# Editing a minibinder against a four-helix bundle protein

Let's start with the surface our binder covers: a helical face of a four-helix bundle protein from Acidobacteriota. Leucine, valine and alanine form a greasy strip around a histidine, with glutamates toward one end and arginines toward the other. A 94-residue minibinder lays two helices across it. Nobody has measured binding here; every structure and outcome is computed.

Here is the target: MAAPELLERTHVFALAVLRFCRRLPHSPEAREAAAQLRRAANSVRSNYRAARRGRSRAEFQAKLGIVFEEADECAGWLEYLRDGNIRHDPALVEEARALARIFAKAVKTTRANTIRLRNLPSS

And here is the starting binder: DPYLDVVRGSLEDQRAEFVQIEAAGRSGELSPDGRRAALEDLVEEVEFVLEAAKLILDRIRAETGDDLDDPAYRRFAAVRAEVRALLARVRAAV

Backbone model:
């Protein structure tokens, strides 16, 4: 993986989400979306950080699954705000989707490796 | 550089927020407890930006073999210095 370090990428993503939320109006629907969006974005960062420190393959895989779900949730809230004509940041939506795809692929790869190891011939 | 834009933009937002908190404290719009809580939250937000800058600089150093004269390193190091200065000022105000 020669791409930028995902640790920094997920951290910068969470920061960009915080900046986006600062610019939202204070209406009840925007406040709720902002709270959920901030929680989800911080969860992407923190769970990926935890996955890097994981003590087992199963814990690593579980944490990556959470990172995927939370990145996908970020995209959903950003699209909710766009569709409600509250605020739209197309680059941020695109990044949330990209992170979700990266972590969906990582979970799939980890799962395939586990199956392959179980199916190796006995020695 | 979109990473620089995010970090620098966050720093600018935080500088403006610090000014606003201090003005609200002077005017009485914020109680002393409200001012302190807002500054403590701001400390955490500035620390969050500082960690982003650290992670980015660590990557640049790894990629360039610690070339501290690399233009990307210089730009992010300058921003990190500004973030550190703001953090010190906000902490002193708490």
């Amino acid at each position: 993986m020669a791409a930028p370090e995902l640790l920094e990428r997920t951290h910068v993503f969470a920061l960009a989400v915080l900046r986006f939320c600062r610019r939202l109006p204070h209406s009840p629907e925007a406040r709720e979306a902002a709270a959920q969006l901030r929680r989800a974005a911080n969860s992407v960062r923190s769970n990926y950080r935890a996955a890097r420190r994981g003590r087992s393959r199963a814990e690593f895989q579980a944490k990556l699954g959470i990172v995927f779900e939370e990145a996908d949730e970020c995209a959903g809230w950003l699209e909710y705000l766009r569709d409600g004509n509250i605020r739209h940041d197309p680059a941020l939506v695109e990044e949330a989707r990209a992170l979700a795809r990266i972590f969906a692929k990582a979970v799939k790869t980890t799962r395939a490796n586990t199956i392959r190891l179980r199916n190796l011939p006995s020695s | 550089d979109p990473y620089l834009d995010v970090v620098r933009g966050s720093l600018e937002d935080q500088r403006a927020e610090f000014v606003q908190i201090e003005a609200a404290g002077r005017s009485g719009e914020l109680s002393p407890d409200g001012r302190r809580a807002a500054l403590e939250d701001l400390v955490e937000e500035v620390e969050f930006v500082l960690e982003a800058a650290k992670l980015i600089l660590d990557r640049i150093r790894a990629e360039t073999g610690d070339d501290l004269d690399d233009p990307a390193y210089r730009r992010f190091a300058a921003v990190r210095a500004e973030v550190r200065a703001l953090l010190a000022r906000v902490r002193a105000a708490v």

The binder's first helix presents Y3, V6 and S10 to the strip, while D13 and E17 meet the arginines. Its second helix supplies F48, V49, A52 and L55, flanked by charged residues. Edits are always in the binder, and each mutant is compared with the parent, the best design so far.

## Y3D/I56Y

With Y3D/I56Y installed, we predict a far inferior binder. In the parent, Y3 rests against the target's E8 and V12, which I56 only grazes. The mutant cannot be placed reliably. Aspartate may repel E8, or tyrosine may crowd position 56; we can't separate the two.

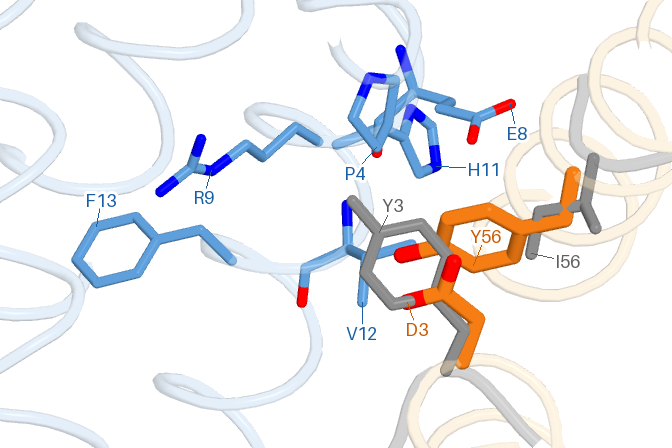
Y3D/I56Y laid onto the parent's pose near target E8 and V12, with old side chains gray, new ones orange and target residues blue. Dashes in these pictures mark polar contacts in a single prediction; a bond that most other predictions lack is treated as absent in the text.

## Y3R

Predicted binding after Y3R is much weaker. Arginine could in principle pair with the target's E8, but no dependable arrangement emerges. Perhaps this parent relies on the tyrosine ring covering E8 and V12.

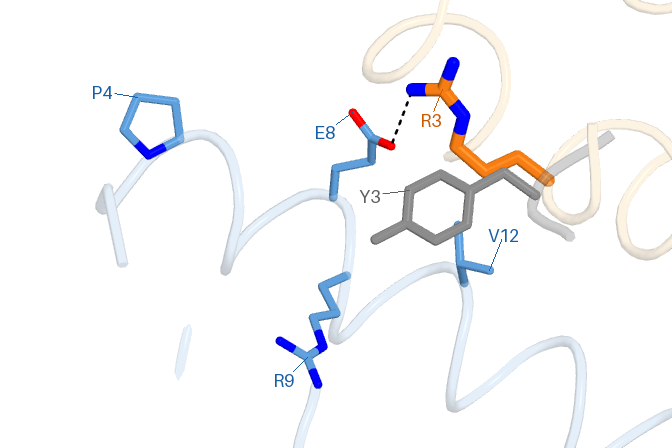
Y3R beside target E8 and V12.

## A52M/R59M

Against the parent, A52M/R59M computes as strongly negative for binding. A52 sits against the target's H11, and R59 forms a salt bridge with its E8. The mutant's placement is uncertain. Methionine may be too long for the first site, and cannot supply the charge at the second.

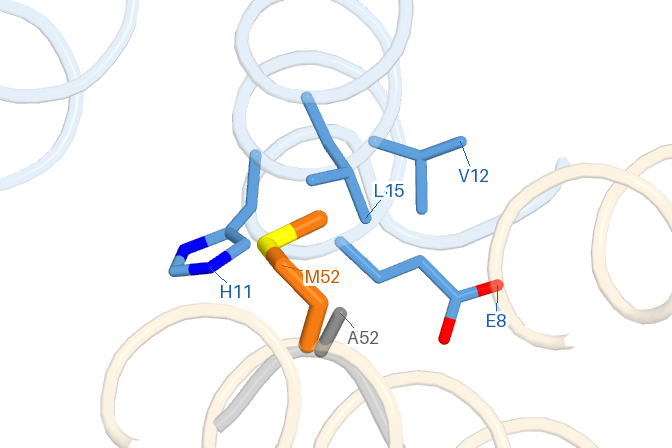
A52M laid onto the parent's pose, near target H11, V12 and L15.

## G9E/S10N

With G9E/S10N, the modelled binder appears to hold the target far less tightly. G9 just brushes the target's R19, while S10 nestles against L15 and R19. Both replacements add bulk, which may be unwelcome, but without a trustworthy complex we can't assign blame.

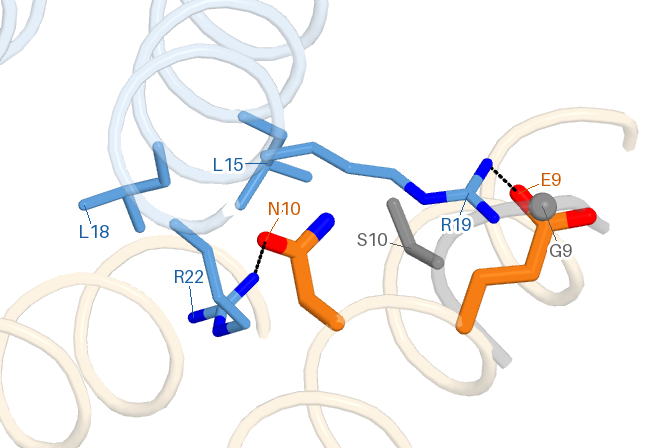
G9E/S10N near target L15 and R19.

## D5N

With D5N in place, we expect an equivalent binder. Aspartate and asparagine both only skim the target's R19, so this charge seems to matter little. We keep the parent.

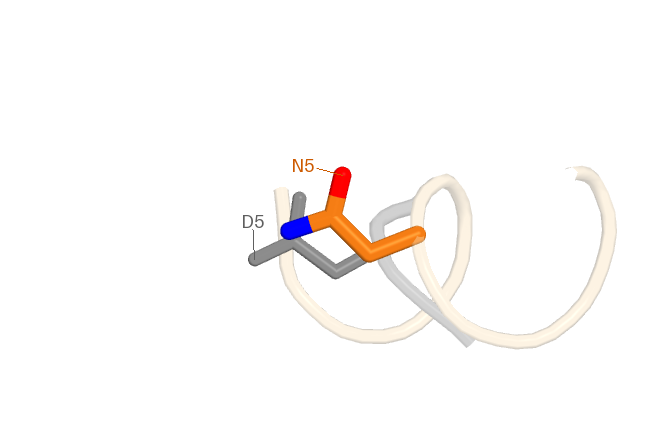
D5N, with no target residue close enough to draw.

## G9S/I56V

Computed binding after G9S/I56V is much weaker. These look like modest edits: G9 hardly reaches the target's R19, and I56 hardly reaches E8 and V12. Yet the mutant has no reliable placement, which those faint contacts don't explain.

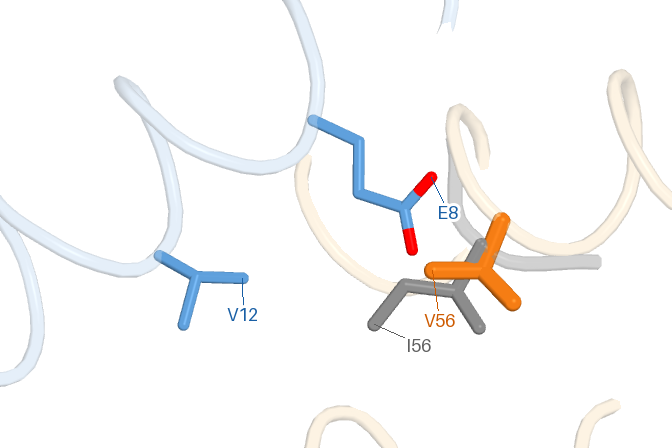
I56V beside target E8 and V12.

## D13W/L55M

The computed outcome for D13W/L55M is negative for binding. D13 forms salt bridges with the target's R19 and R23; tryptophan gives them up and leans on R22. M55 keeps leucine's contacts with target L7 and H11 and adds E8, while binder S10 loses touch with R19. The missing salt bridges are a plausible cause, though neither edit is tested alone.

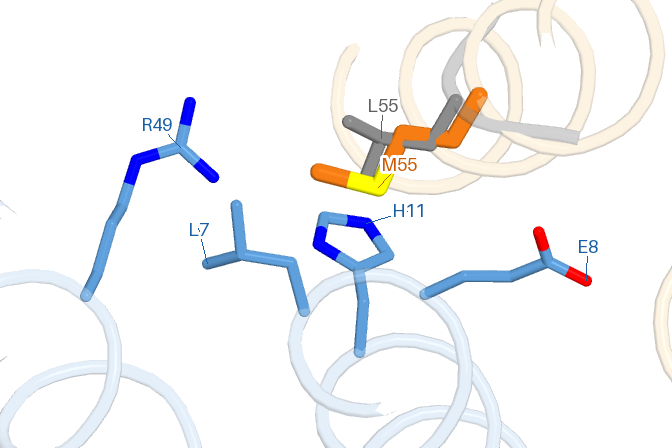
L55M among target L7, E8 and H11.

## V7K/E17L

With V7K/E17L, the binder is predicted to grip far less tightly, and its position becomes uncertain. V7 lies at the fringe of the target's L15, an awkward neighborhood for a charge. Leucine, meanwhile, cannot replace E17's salt bridge to target R22. Either could hurt.

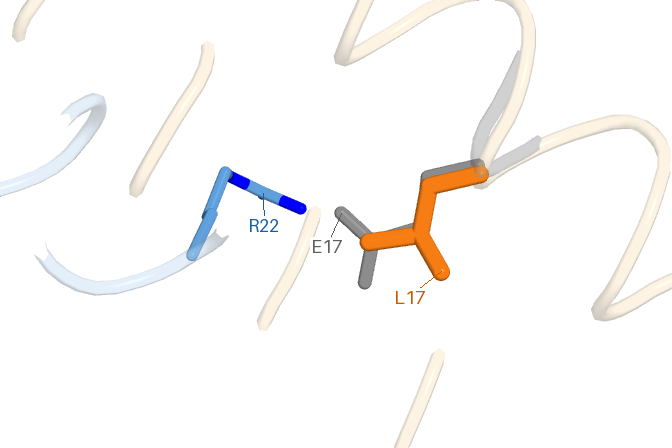
E17L laid onto the parent's pose, beside target R22.

## G9D

G9D should give an inferior binder, the prediction says. An acid near the target's R19, which glycine only brushes, sounds attractive, but the mutant settles into no convincing complex. Having no side chain here may matter more than complementing the charge.

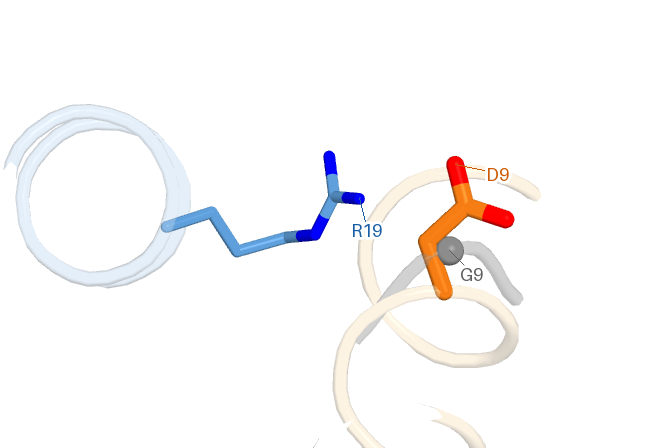
G9D beside target R19.

## A52V

Predicted binding after A52V is stronger. Alanine touches only the target's H11; valine also reaches L15, probably filling spare room along the greasy strip. H11 changes partners too, losing a backbone hydrogen bond with binder F48 and gaining a hydrogen bond with binder E51. This mutant becomes the parent.

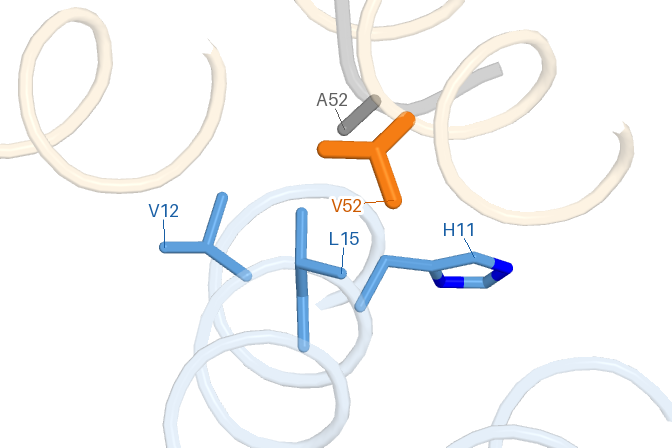
A52V against target H11, V12 and L15.

## S10A

Set against the new parent, S10A computes as flat for binding. Alanine meets the target's L15 and R19 just as serine does, so the hydroxyl seems dispensable. Binder E51 gains a salt bridge to target R45, while binder F48 loses target L18. We keep serine.

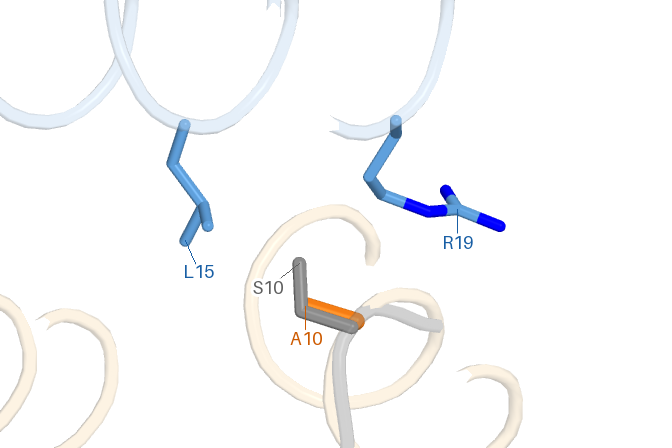
S10A against target L15 and R19.

## Q14L/V52M

With Q14L/V52M, the modelled binder appears to bind far less tightly, and we can't trust its placement. Q14 scarcely meets the target's R22, whereas V52 fits against H11 and L15. Both mutants with methionine at 52 fare badly, suggesting a size limit, but each carries a second edit.

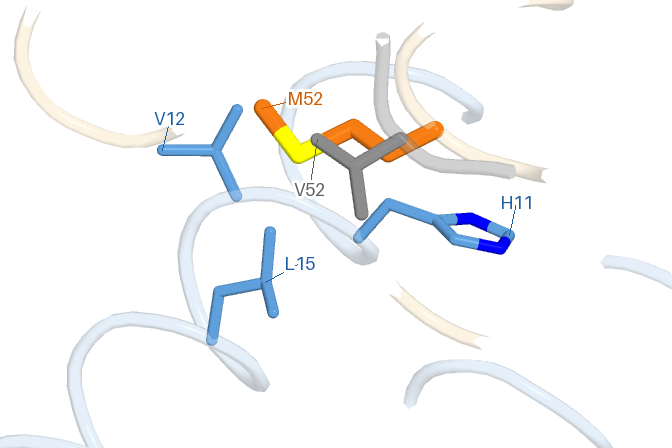
V52M near target H11, V12 and L15.

## G9E

With G9E alone, we predict a far inferior binder. Notice that glutamate does lie against the target's R19 and form a salt bridge, where glycine hardly touches. But binder F48 loses contact with target H11. Every mutant replacing G9 does worse, so a side chain here may disturb how the helices sit.

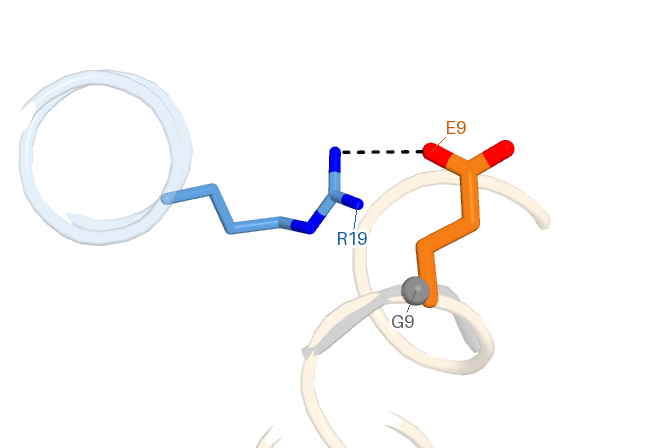
G9E beside target R19.

## E63R

Expected binding after E63R is about the same. Neither side chain at this second-helix position makes lasting contact with the target, which likely explains why reversing the charge does so little. The parent stays.

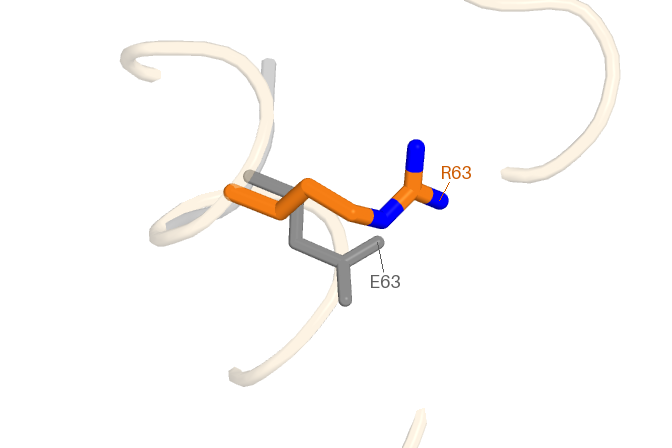
E63R, with no target residue within drawing range.

## V6L/A16E

For V6L/A16E, the computed outcome is positive for binding. Leucine keeps valine's contacts with the target's V12, L15 and A16, and extends to R19. The binder's own position 16 makes no steady contact before or after. Broader coverage by leucine is the likelier explanation, though it isn't isolated. Both edits enter the parent.

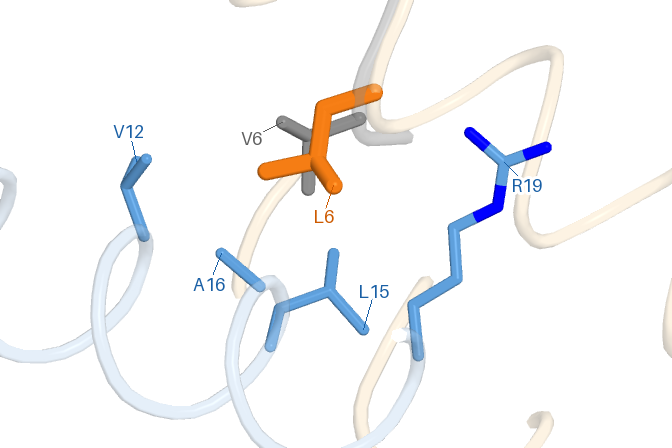
V6L against target V12, L15, A16 and R19.

## E51G

With E51G, the binder appears in the model to bind less tightly. E51 lies against the target's H11, hydrogen-bonds to it and forms a salt bridge with R49. Glycine does none of that, and may also loosen the helix.

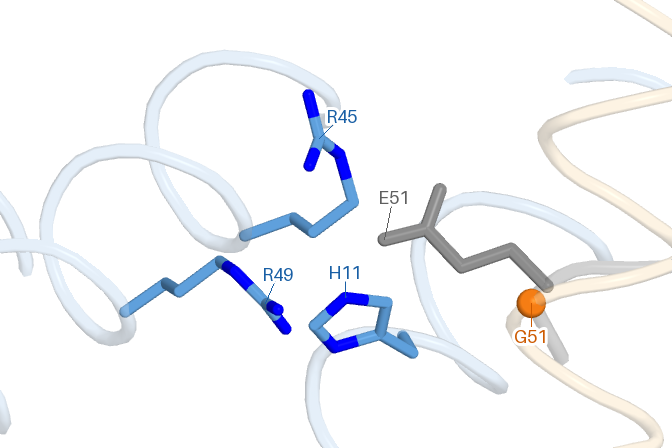
E51G near target H11, R45 and R49.

## E17Y

With E17Y installed, we expect an inferior binder. Tyrosine rests on the target's R22 but gives up glutamate's salt bridge. Binder E45 picks up target L18, apparently too little to compensate. This spot seems to prefer charge to an aromatic ring.

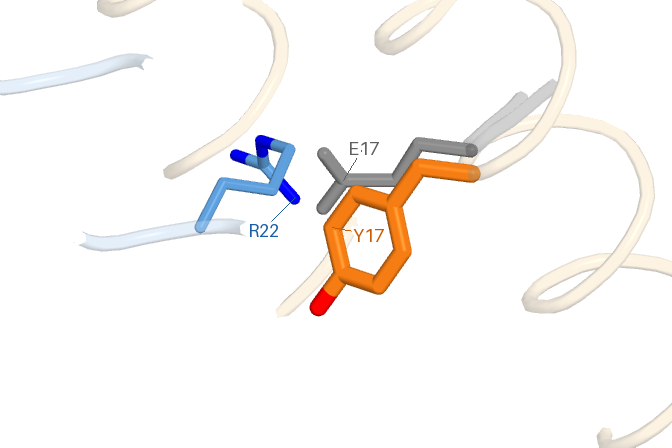
E17Y beside target R22.

## L55I

Modelled binding after L55I is essentially unchanged. Isoleucine keeps leucine's contacts with the target's L7 and H11 and adds E8. Either hydrophobic shape seems to serve, and we keep leucine.

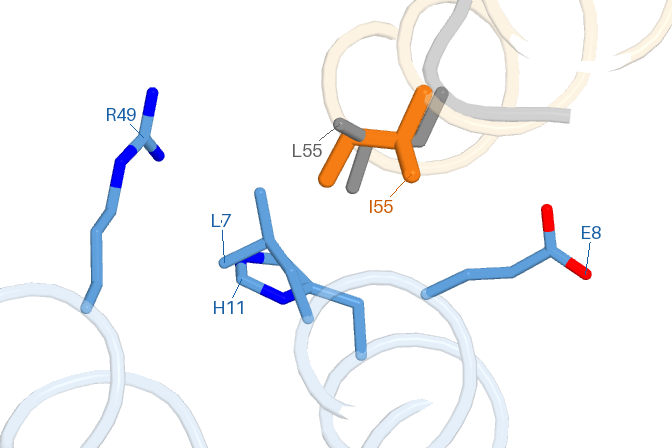
L55I among target L7, E8 and H11.

## Y3R

On the present parent, Y3R computes as positive for binding, and we carry it forward. Arginine trades tyrosine's packing against the target's E8 and V12 for a salt bridge with E8. Binder I56 now settles against target V12, and binder R59 reaches target E5.

Remember that this edit fared far worse earlier. The parent has since gained A52V and V6L/A16E, so perhaps the fuller hydrophobic center makes the ring dispensable.

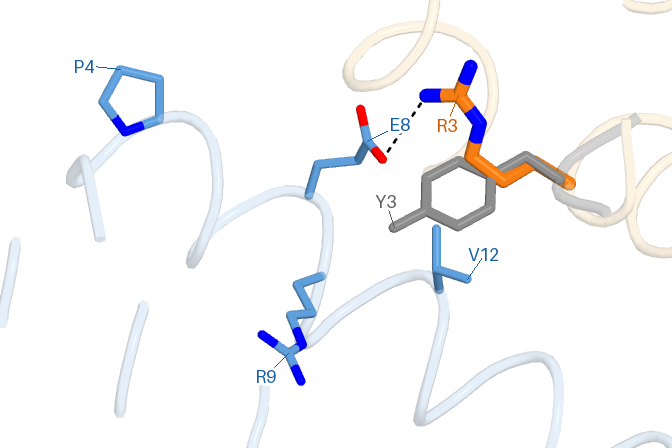
Y3R near target E8 and V12.

## What this target wants

The best design carries Y3R/V6L/A16E/A52V. Its predicted interface is confident, and its computed binding is far better than the starting binder's.

Here is its sequence: DPRLDLVRGSLEDQREEFVQIEAAGRSGELSPDGRRAALEDLVEEVEFVLEVAKLILDRIRAETGDDLDDPAYRRFAAVRAEVRALLARVRAAV

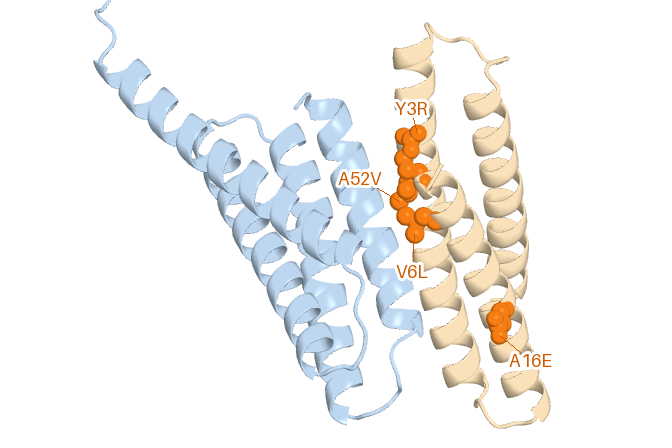
The final complex, with the target pale blue, the binder pale orange and the side chains that differ from the start as orange spheres.

The predictions favor a closely fitted hydrophobic center. Binder L6, F48, V49 and V52 surround the target's L15, while binder L55 and I56 cover the stretch around target L7, E8 and V12. Valine beats alanine at 52, leucine or isoleucine serves at 55, and serine or alanine serves at 10.

Around that center, they favor complementary charges. Binder D13, E17 and E45 face the target's R19, R22 and R23, and binder E51 engages target H11 and R49. At the other end, binder R3 and R59 pair with target E8, although R3 helps only in the later parent.

They argue against replacing G9 or removing the acids at 17 and 51. More tentatively, since the evidence comes from paired edits, they also disfavor methionine at 52 and losing the charges at 13 or 59. And as G9E shows, a new salt bridge is no guarantee of better predicted binding.